Substitutions in a minibinder against a DUF3617 protein

The target is a DUF3617 domain-containing protein from Methylosinus.

Target sequence: MKRMTFVTLALCAVVPAIAQERLEPGLWSVTPLLQGQPVGAATERCITAEEAKSANGDEKGIAAALSAENRKGKCTIKDLKLDGPRIRFSTVCQGMTMASDLTYAKTSYEGTMTMSGPGGDQQVIGTRGRRIGACP

Starting binder sequence: SRRARRRFRRLRRRLHDFLELLADYLDAELDFDAVDDVLDSEAFRDEFSDTLASDLSDDDVFVQIMRFVRANDPDVADLYFDFFDAAQ

Predicted starting complex, target first:
């Protein structure tokens, strides 16, 4: 019967790799940050299940969702890395590279986007979100 | 003071560079004359004269300037929100 316990533990390990839900769809309060500090009032955004695909699921699904959000095909998503609730990737556009580092906890998230321009200047933009209910 | 004026010029350039990166990412245009009108306003001078002369870090002063500009230029507020929404 101890072998059944190992099989159960293996099944638990598989579940996070296949169907981890990092971001629960719903109404979110989102706070933009600059240099780690709030720069304005939080805004509300309804995040649908379709929009949440850029955070939910396995690496292939997330890569596809991120690529579908590519603005006018001018940017390339590179170096996508999943580490449980943490998602990192680079967006490479002409004249700019943006490194995204986001951590999700189903009803909250926090992250940074570090932008580098042609002159090597870096700017750190941040985000913090909390789910506050269902979409209207 | 001369130091406060030098700091302001440095931070104005940093703000322009930052907003230009946001606008470029969004494939959008921003009226930088309007941004400069906010920065050259009496309201900005009255609020920031002590801050620019202070011992606060450039990063802290930059955040405060961005808050002021966002509050007083709706196109900057929209640009920042649109970038934030698009980049997540």

Every structure and every effect on binding described here comes from computation, not experiment.

Candidate 1. Problem: How does the binder's Phe83Gln variant compare in affinity with the starting baseline? Solution: It is predicted to fall far short. Phe83, in helix 5, rests against target Met98, Met115 and Ile125, a greasy patch that probably suits a polar amide poorly. The variant cannot be placed reliably, so its contacts are unknown.

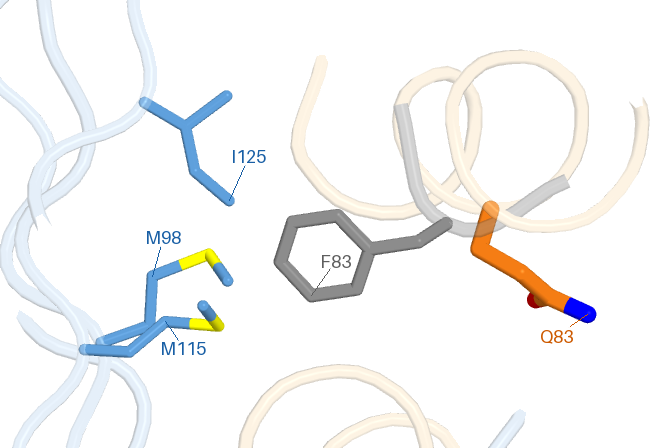
Phe83Gln beside target Met98, Met115 and Ile125, with the old side chain gray, the new one orange and target residues blue. Each close-up shows one of several predicted models, with close polar atoms joined by dashes; the text goes by what most predictions agree on, which may be fewer bonds.

Candidate 2. Problem: Is binding stronger or weaker with Asp60Glu+Gln88Leu? Solution: Weaker, by prediction. Binder position 60, in helix 4, loses its hydrogen bond to target Gln37, while terminal residue 88 trades a hydrogen bond to target Tyr109 for nonpolar contact. Either substitution could be responsible.

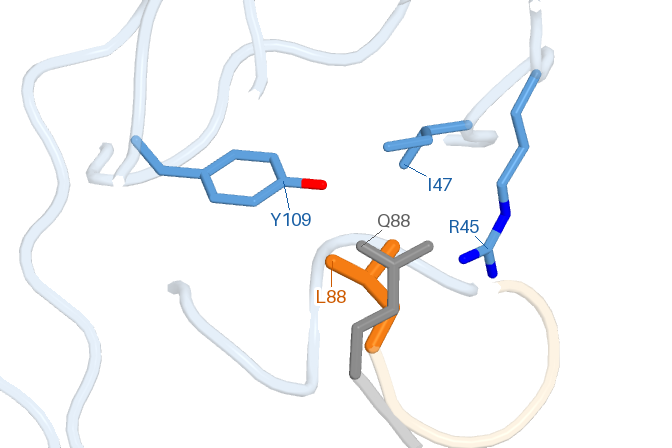
Gln88Leu with target Arg45, Ile47 and Tyr109.

Candidate 3. Problem: How is binding affected by Phe83Met+Asp85Asn? Solution: Very negatively, in the model. Met83 keeps target Met98 and Ile125 but misses Met115, and neutral Asn85 reduces a salt bridge with target Arg45 to a hydrogen bond. Binder Tyr80 also loses its hydrogen bond to the target backbone. The substitutions' effects cannot be separated.

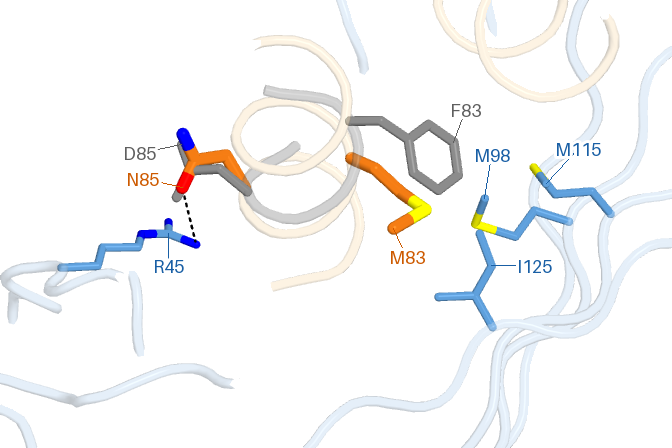
Phe83Met+Asp85Asn with target Arg45, Met98, Met115 and Ile125.

Candidate 4. Problem: Should Phe81Asn+Gln88Phe keep, gain or lose binding? Solution: It is expected to gain greatly, and both substitutions enter the baseline. Position 81, in helix 5, lets go of target Thr43. Residue 88 leaves target Tyr109 and lays its new ring against Leu102, Thr112, Ile125, Gly126 and Thr127. Covering this strand surface plausibly helps, though the pair is judged together.

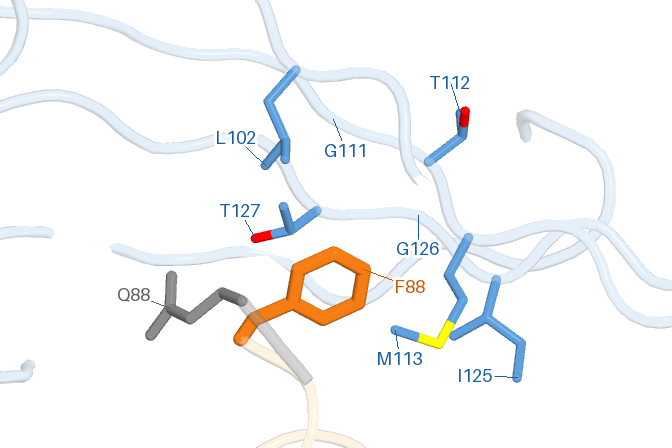
Gln88Phe with target residues including Leu102, Thr112, Ile125 and Thr127.

Candidate 5. Problem: How does Arg70Phe measure up to the baseline? Solution: Its predicted affinity falls short. Arg70, in helix 4, hydrogen-bonds to the backbone of target Val39. Phenylalanine touches target Val39 and Gly40 but cannot donate that bond, which may explain the decline.

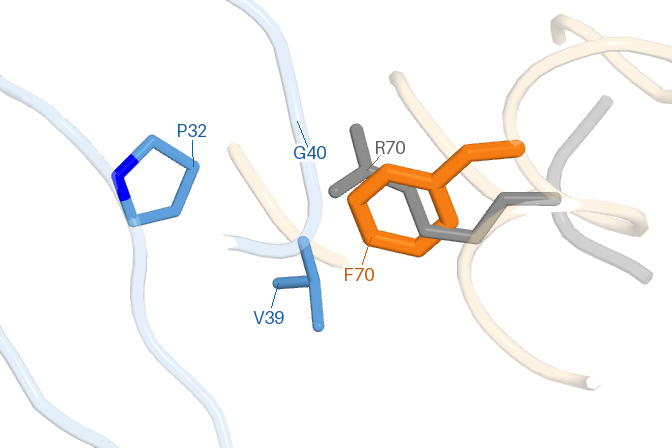
Arg70Phe with target Pro32, Val39 and Gly40.

Candidate 6. Problem: Which word fits binding with Tyr80Phe, stronger or weaker? Solution: Weaker, as computed. This helix 5 ring still meets target Val39 and adds Pro32, but without its hydroxyl it cannot bond to the backbone of target Leu33. That polar link to a strand appears to matter.

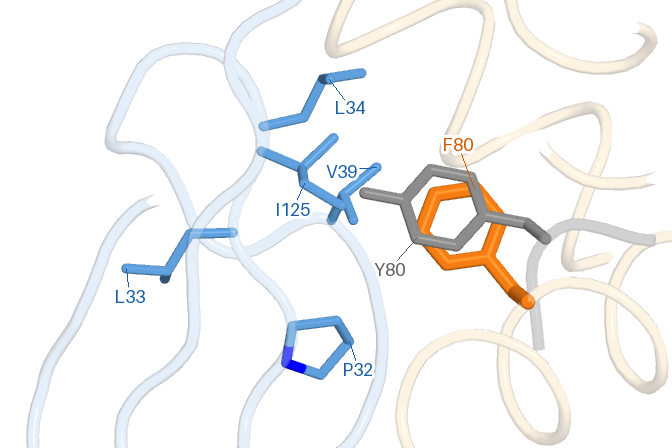
Tyr80Phe with target Pro32, Leu33, Leu34, Val39 and Ile125.

Candidate 7. Problem: What does Asp24Gln do to binding? Solution: Little, by prediction, so the baseline stands. Asp24, in helix 1, has no lasting target contact, and glutamine only grazes target Met96, suggesting a peripheral position.

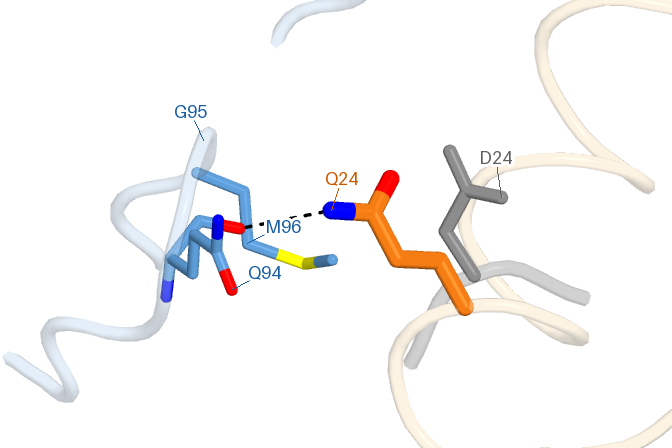
Asp24Gln with target Gln94, Gly95 and Met96.

Candidate 8. Problem: Is Leu26Tyr+Met66Leu likely to keep, gain or lose binding? Solution: A large loss is predicted. In the baseline, Leu26 of helix 1 has no stable target partner, while Met66 of helix 4 lies against target Leu34 and Val39. Branched leucine might fit there poorly, or tyrosine might crowd its surroundings, but without a dependable model of the complex the cause stays open.

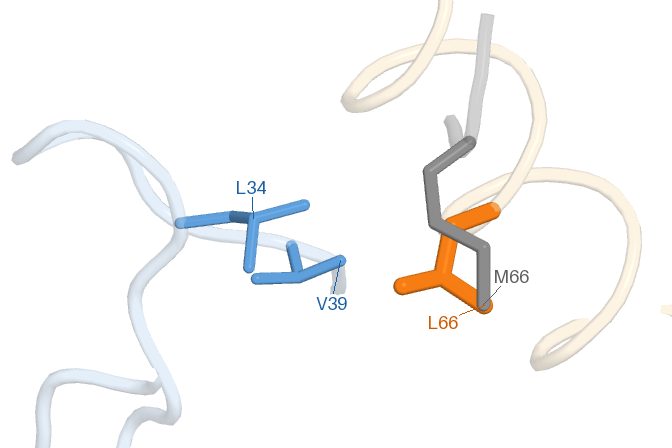
Met66Leu with target Leu34 and Val39.

Candidate 9. Problem: How does Asp60Leu compare with the baseline in affinity? Solution: The predictions match closely, and Asp60 stays. Leucine leans on target Gln37 where aspartate hydrogen-bonds to it, so that bond seems dispensable when another contact replaces it.

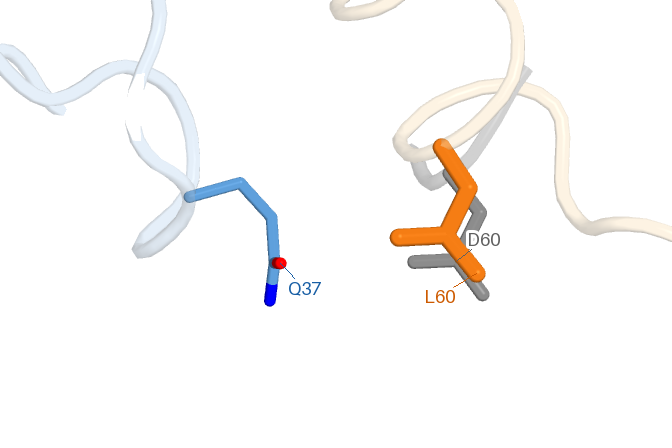
Asp60Leu with target Gln37.

Candidate 10. Problem: Does Phe88Ser make binding stronger or weaker? Solution: Far weaker, in the model. Serine hydrogen-bonds to target Arg45 but abandons the ring's site around target Leu102, Ile125 and Thr127. With binder Asn81 still present, this points to the large nonpolar side chain at 88 as an important contributor.

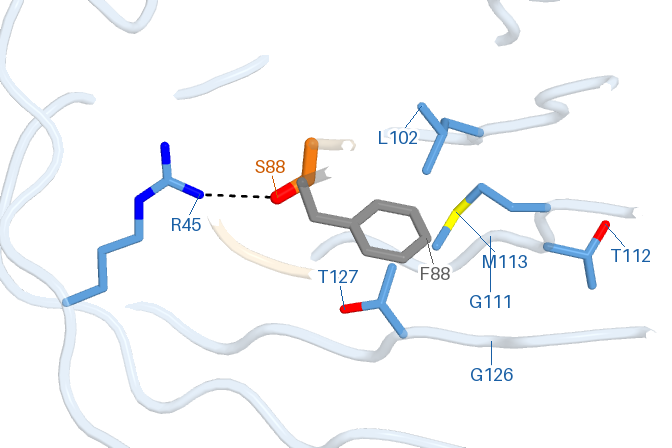
Phe88Ser with target residues including Arg45, Leu102 and Thr127.

Candidate 11. Problem: How is binding affected by Phe84Val? Solution: Positively, by prediction, and Val84 joins the baseline. Phe84, in helix 5, presses on target Val30, Pro32 and Thr127, whereas valine merely brushes Val30, Ile125 and Thr127. Binder Tyr80 now reaches target Pro32 and Ile125, and binder Phe88 reaches target Gly111. The smaller residue may let its neighbors settle closer.

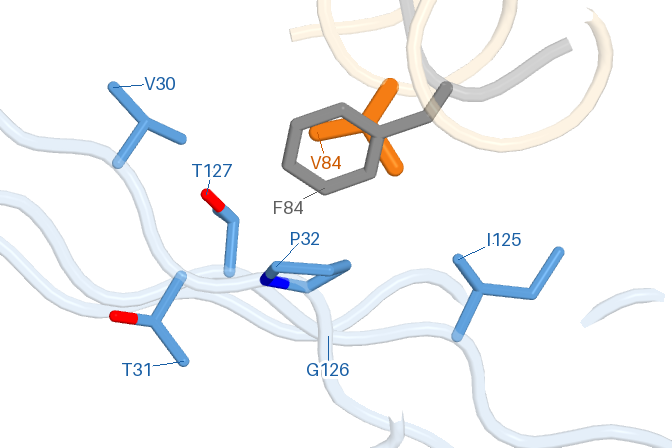
Phe84Val with target residues including Val30, Pro32, Ile125 and Thr127.

Candidate 12. Problem: Would Tyr80Ile keep, gain or lose binding? Solution: It is expected to lose binding. Isoleucine retains target Pro32 but gives up Val39, Ile125 and the backbone bond to Leu33. As with phenylalanine here, the missing hydroxyl is a likely cause, now joined by shorter reach.

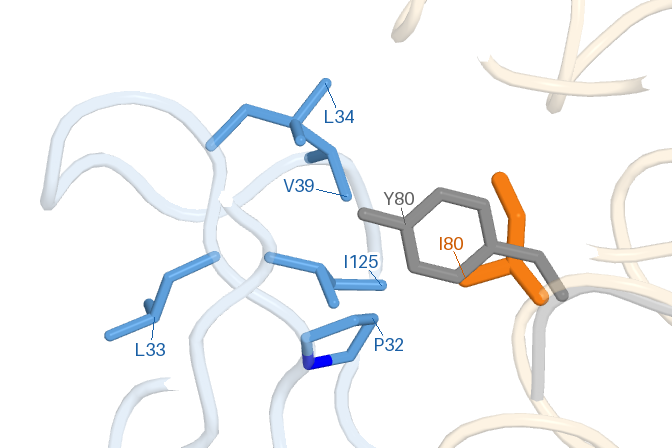
Tyr80Ile with target Pro32, Leu33, Leu34, Val39 and Ile125.

Candidate 13. Problem: Where does Asp85Ser+Phe88Met stand against the baseline? Solution: About level in computed affinity, and neither substitution is kept. Ser85 preserves a backbone hydrogen bond with target Arg45. Met88 leaves the ring's site for target Ile47 and Tyr109, and binder Asp27 gains a salt bridge to target Lys72. The new contacts may offset those lost.

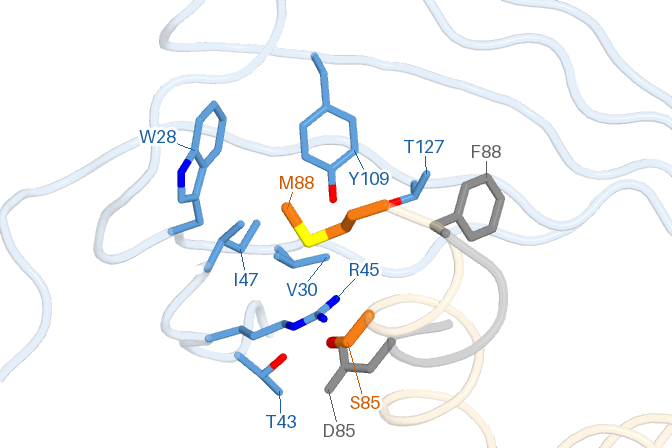
Asp85Ser+Phe88Met with target residues including Arg45, Ile47, Tyr109 and Thr127.

Candidate 14. Problem: Is binding stronger or weaker with Phe88Leu? Solution: Neither; it is predicted to be about equal, and Phe88 stays. Leucine holds only target Leu102 and Thr127 from the ring's site, while binder Asp85 gains a salt bridge to target Arg45. An aromatic ring thus seems optional here. Leu88 sits elsewhere in candidate 2, so its value may depend on the surrounding sequence.

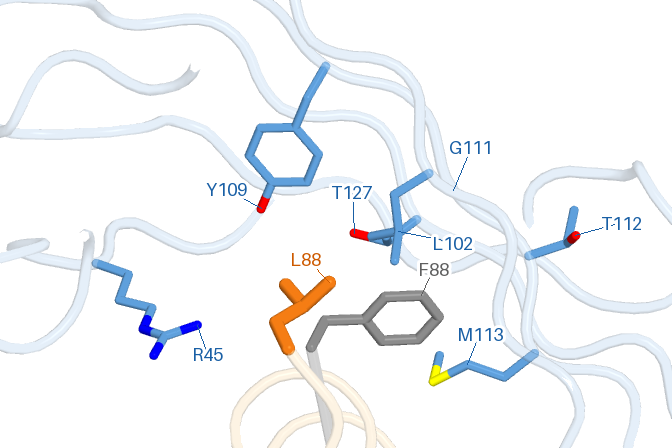
Phe88Leu with target residues including Arg45, Leu102 and Thr127.

Candidate 15. Problem: How does binding respond to Arg70Ser+Phe83Leu? Solution: Negatively, as modelled. Ser70 scarcely reaches target Val39 and loses the bond to its backbone. Leu83 keeps target Met113 and Ile125 but not Met98 or Met115. Either smaller side chain could account for the drop.

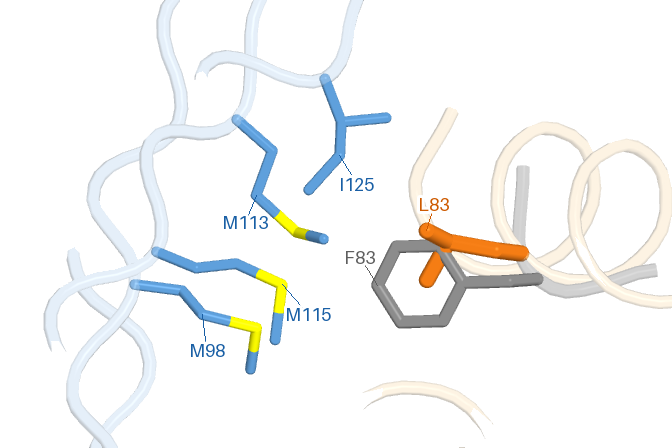
Phe83Leu with target Met98, Met113, Met115 and Ile125.

Candidate 16. Problem: Is Asp78Arg expected to keep, gain or lose binding? Solution: It is predicted to keep it, and the baseline is unchanged. Neither side chain at this helix 5 position steadily engages the target, which probably explains why reversing the charge matters little.

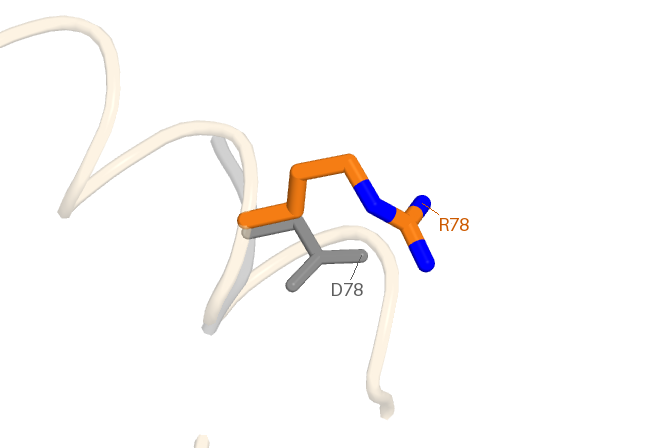
Asp78Arg, with no target residue near enough to draw.

The best design overall carries Phe81Asn+Phe84Val+Gln88Phe. It is predicted to bind far better than the start, and its interface is modelled with confidence.

Final binder sequence: SRRARRRFRRLRRRLHDFLELLADYLDAELDFDAVDDVLDSEAFRDEFSDTLASDLSDDDVFVQIMRFVRANDPDVADLYNDFVDAAF

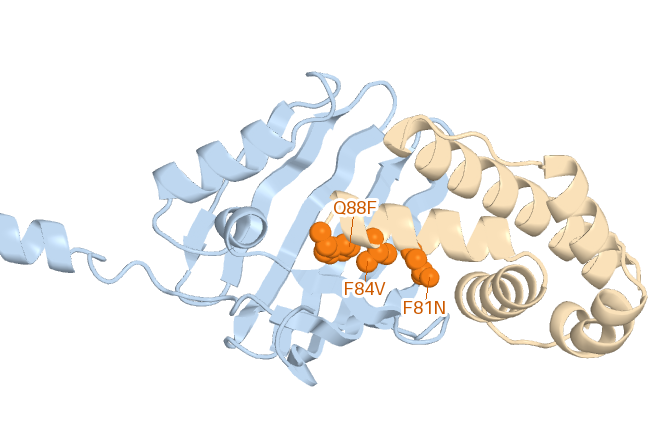
The whole final complex, with the target pale blue, the binder pale orange and side chains that differ from the start as orange spheres.

The predictions favor a binder that covers the nonpolar surface of the target's strands with helix 5 and the chain's end. That means phenylalanine at 83 against the target's methionines, tyrosine at 80 to bond with the backbone of target Leu33, and valine rather than phenylalanine at 84. Position 88 suits a sizeable hydrophobic residue: phenylalanine or, alongside Val84, leucine. On helix 4, arginine at 70 is favored, apparently for its bond to the backbone of target Val39.

Binder Phe18, Leu21, Tyr25, Phe62, Val63 and Met66 supply further modelled packing, and Asp27 pairs with target Arg71 and Lys74, though none is varied alone. Binder positions 24, 60 and 78 tolerate the single substitutions tried. The predictions argue against glutamine at 83, serine at 88, phenylalanine at 70 and removing the hydroxyl at 80. Methionine or leucine at 83, and Leu26Tyr+Met66Leu, also look unfavorable, on the evidence of paired substitutions only.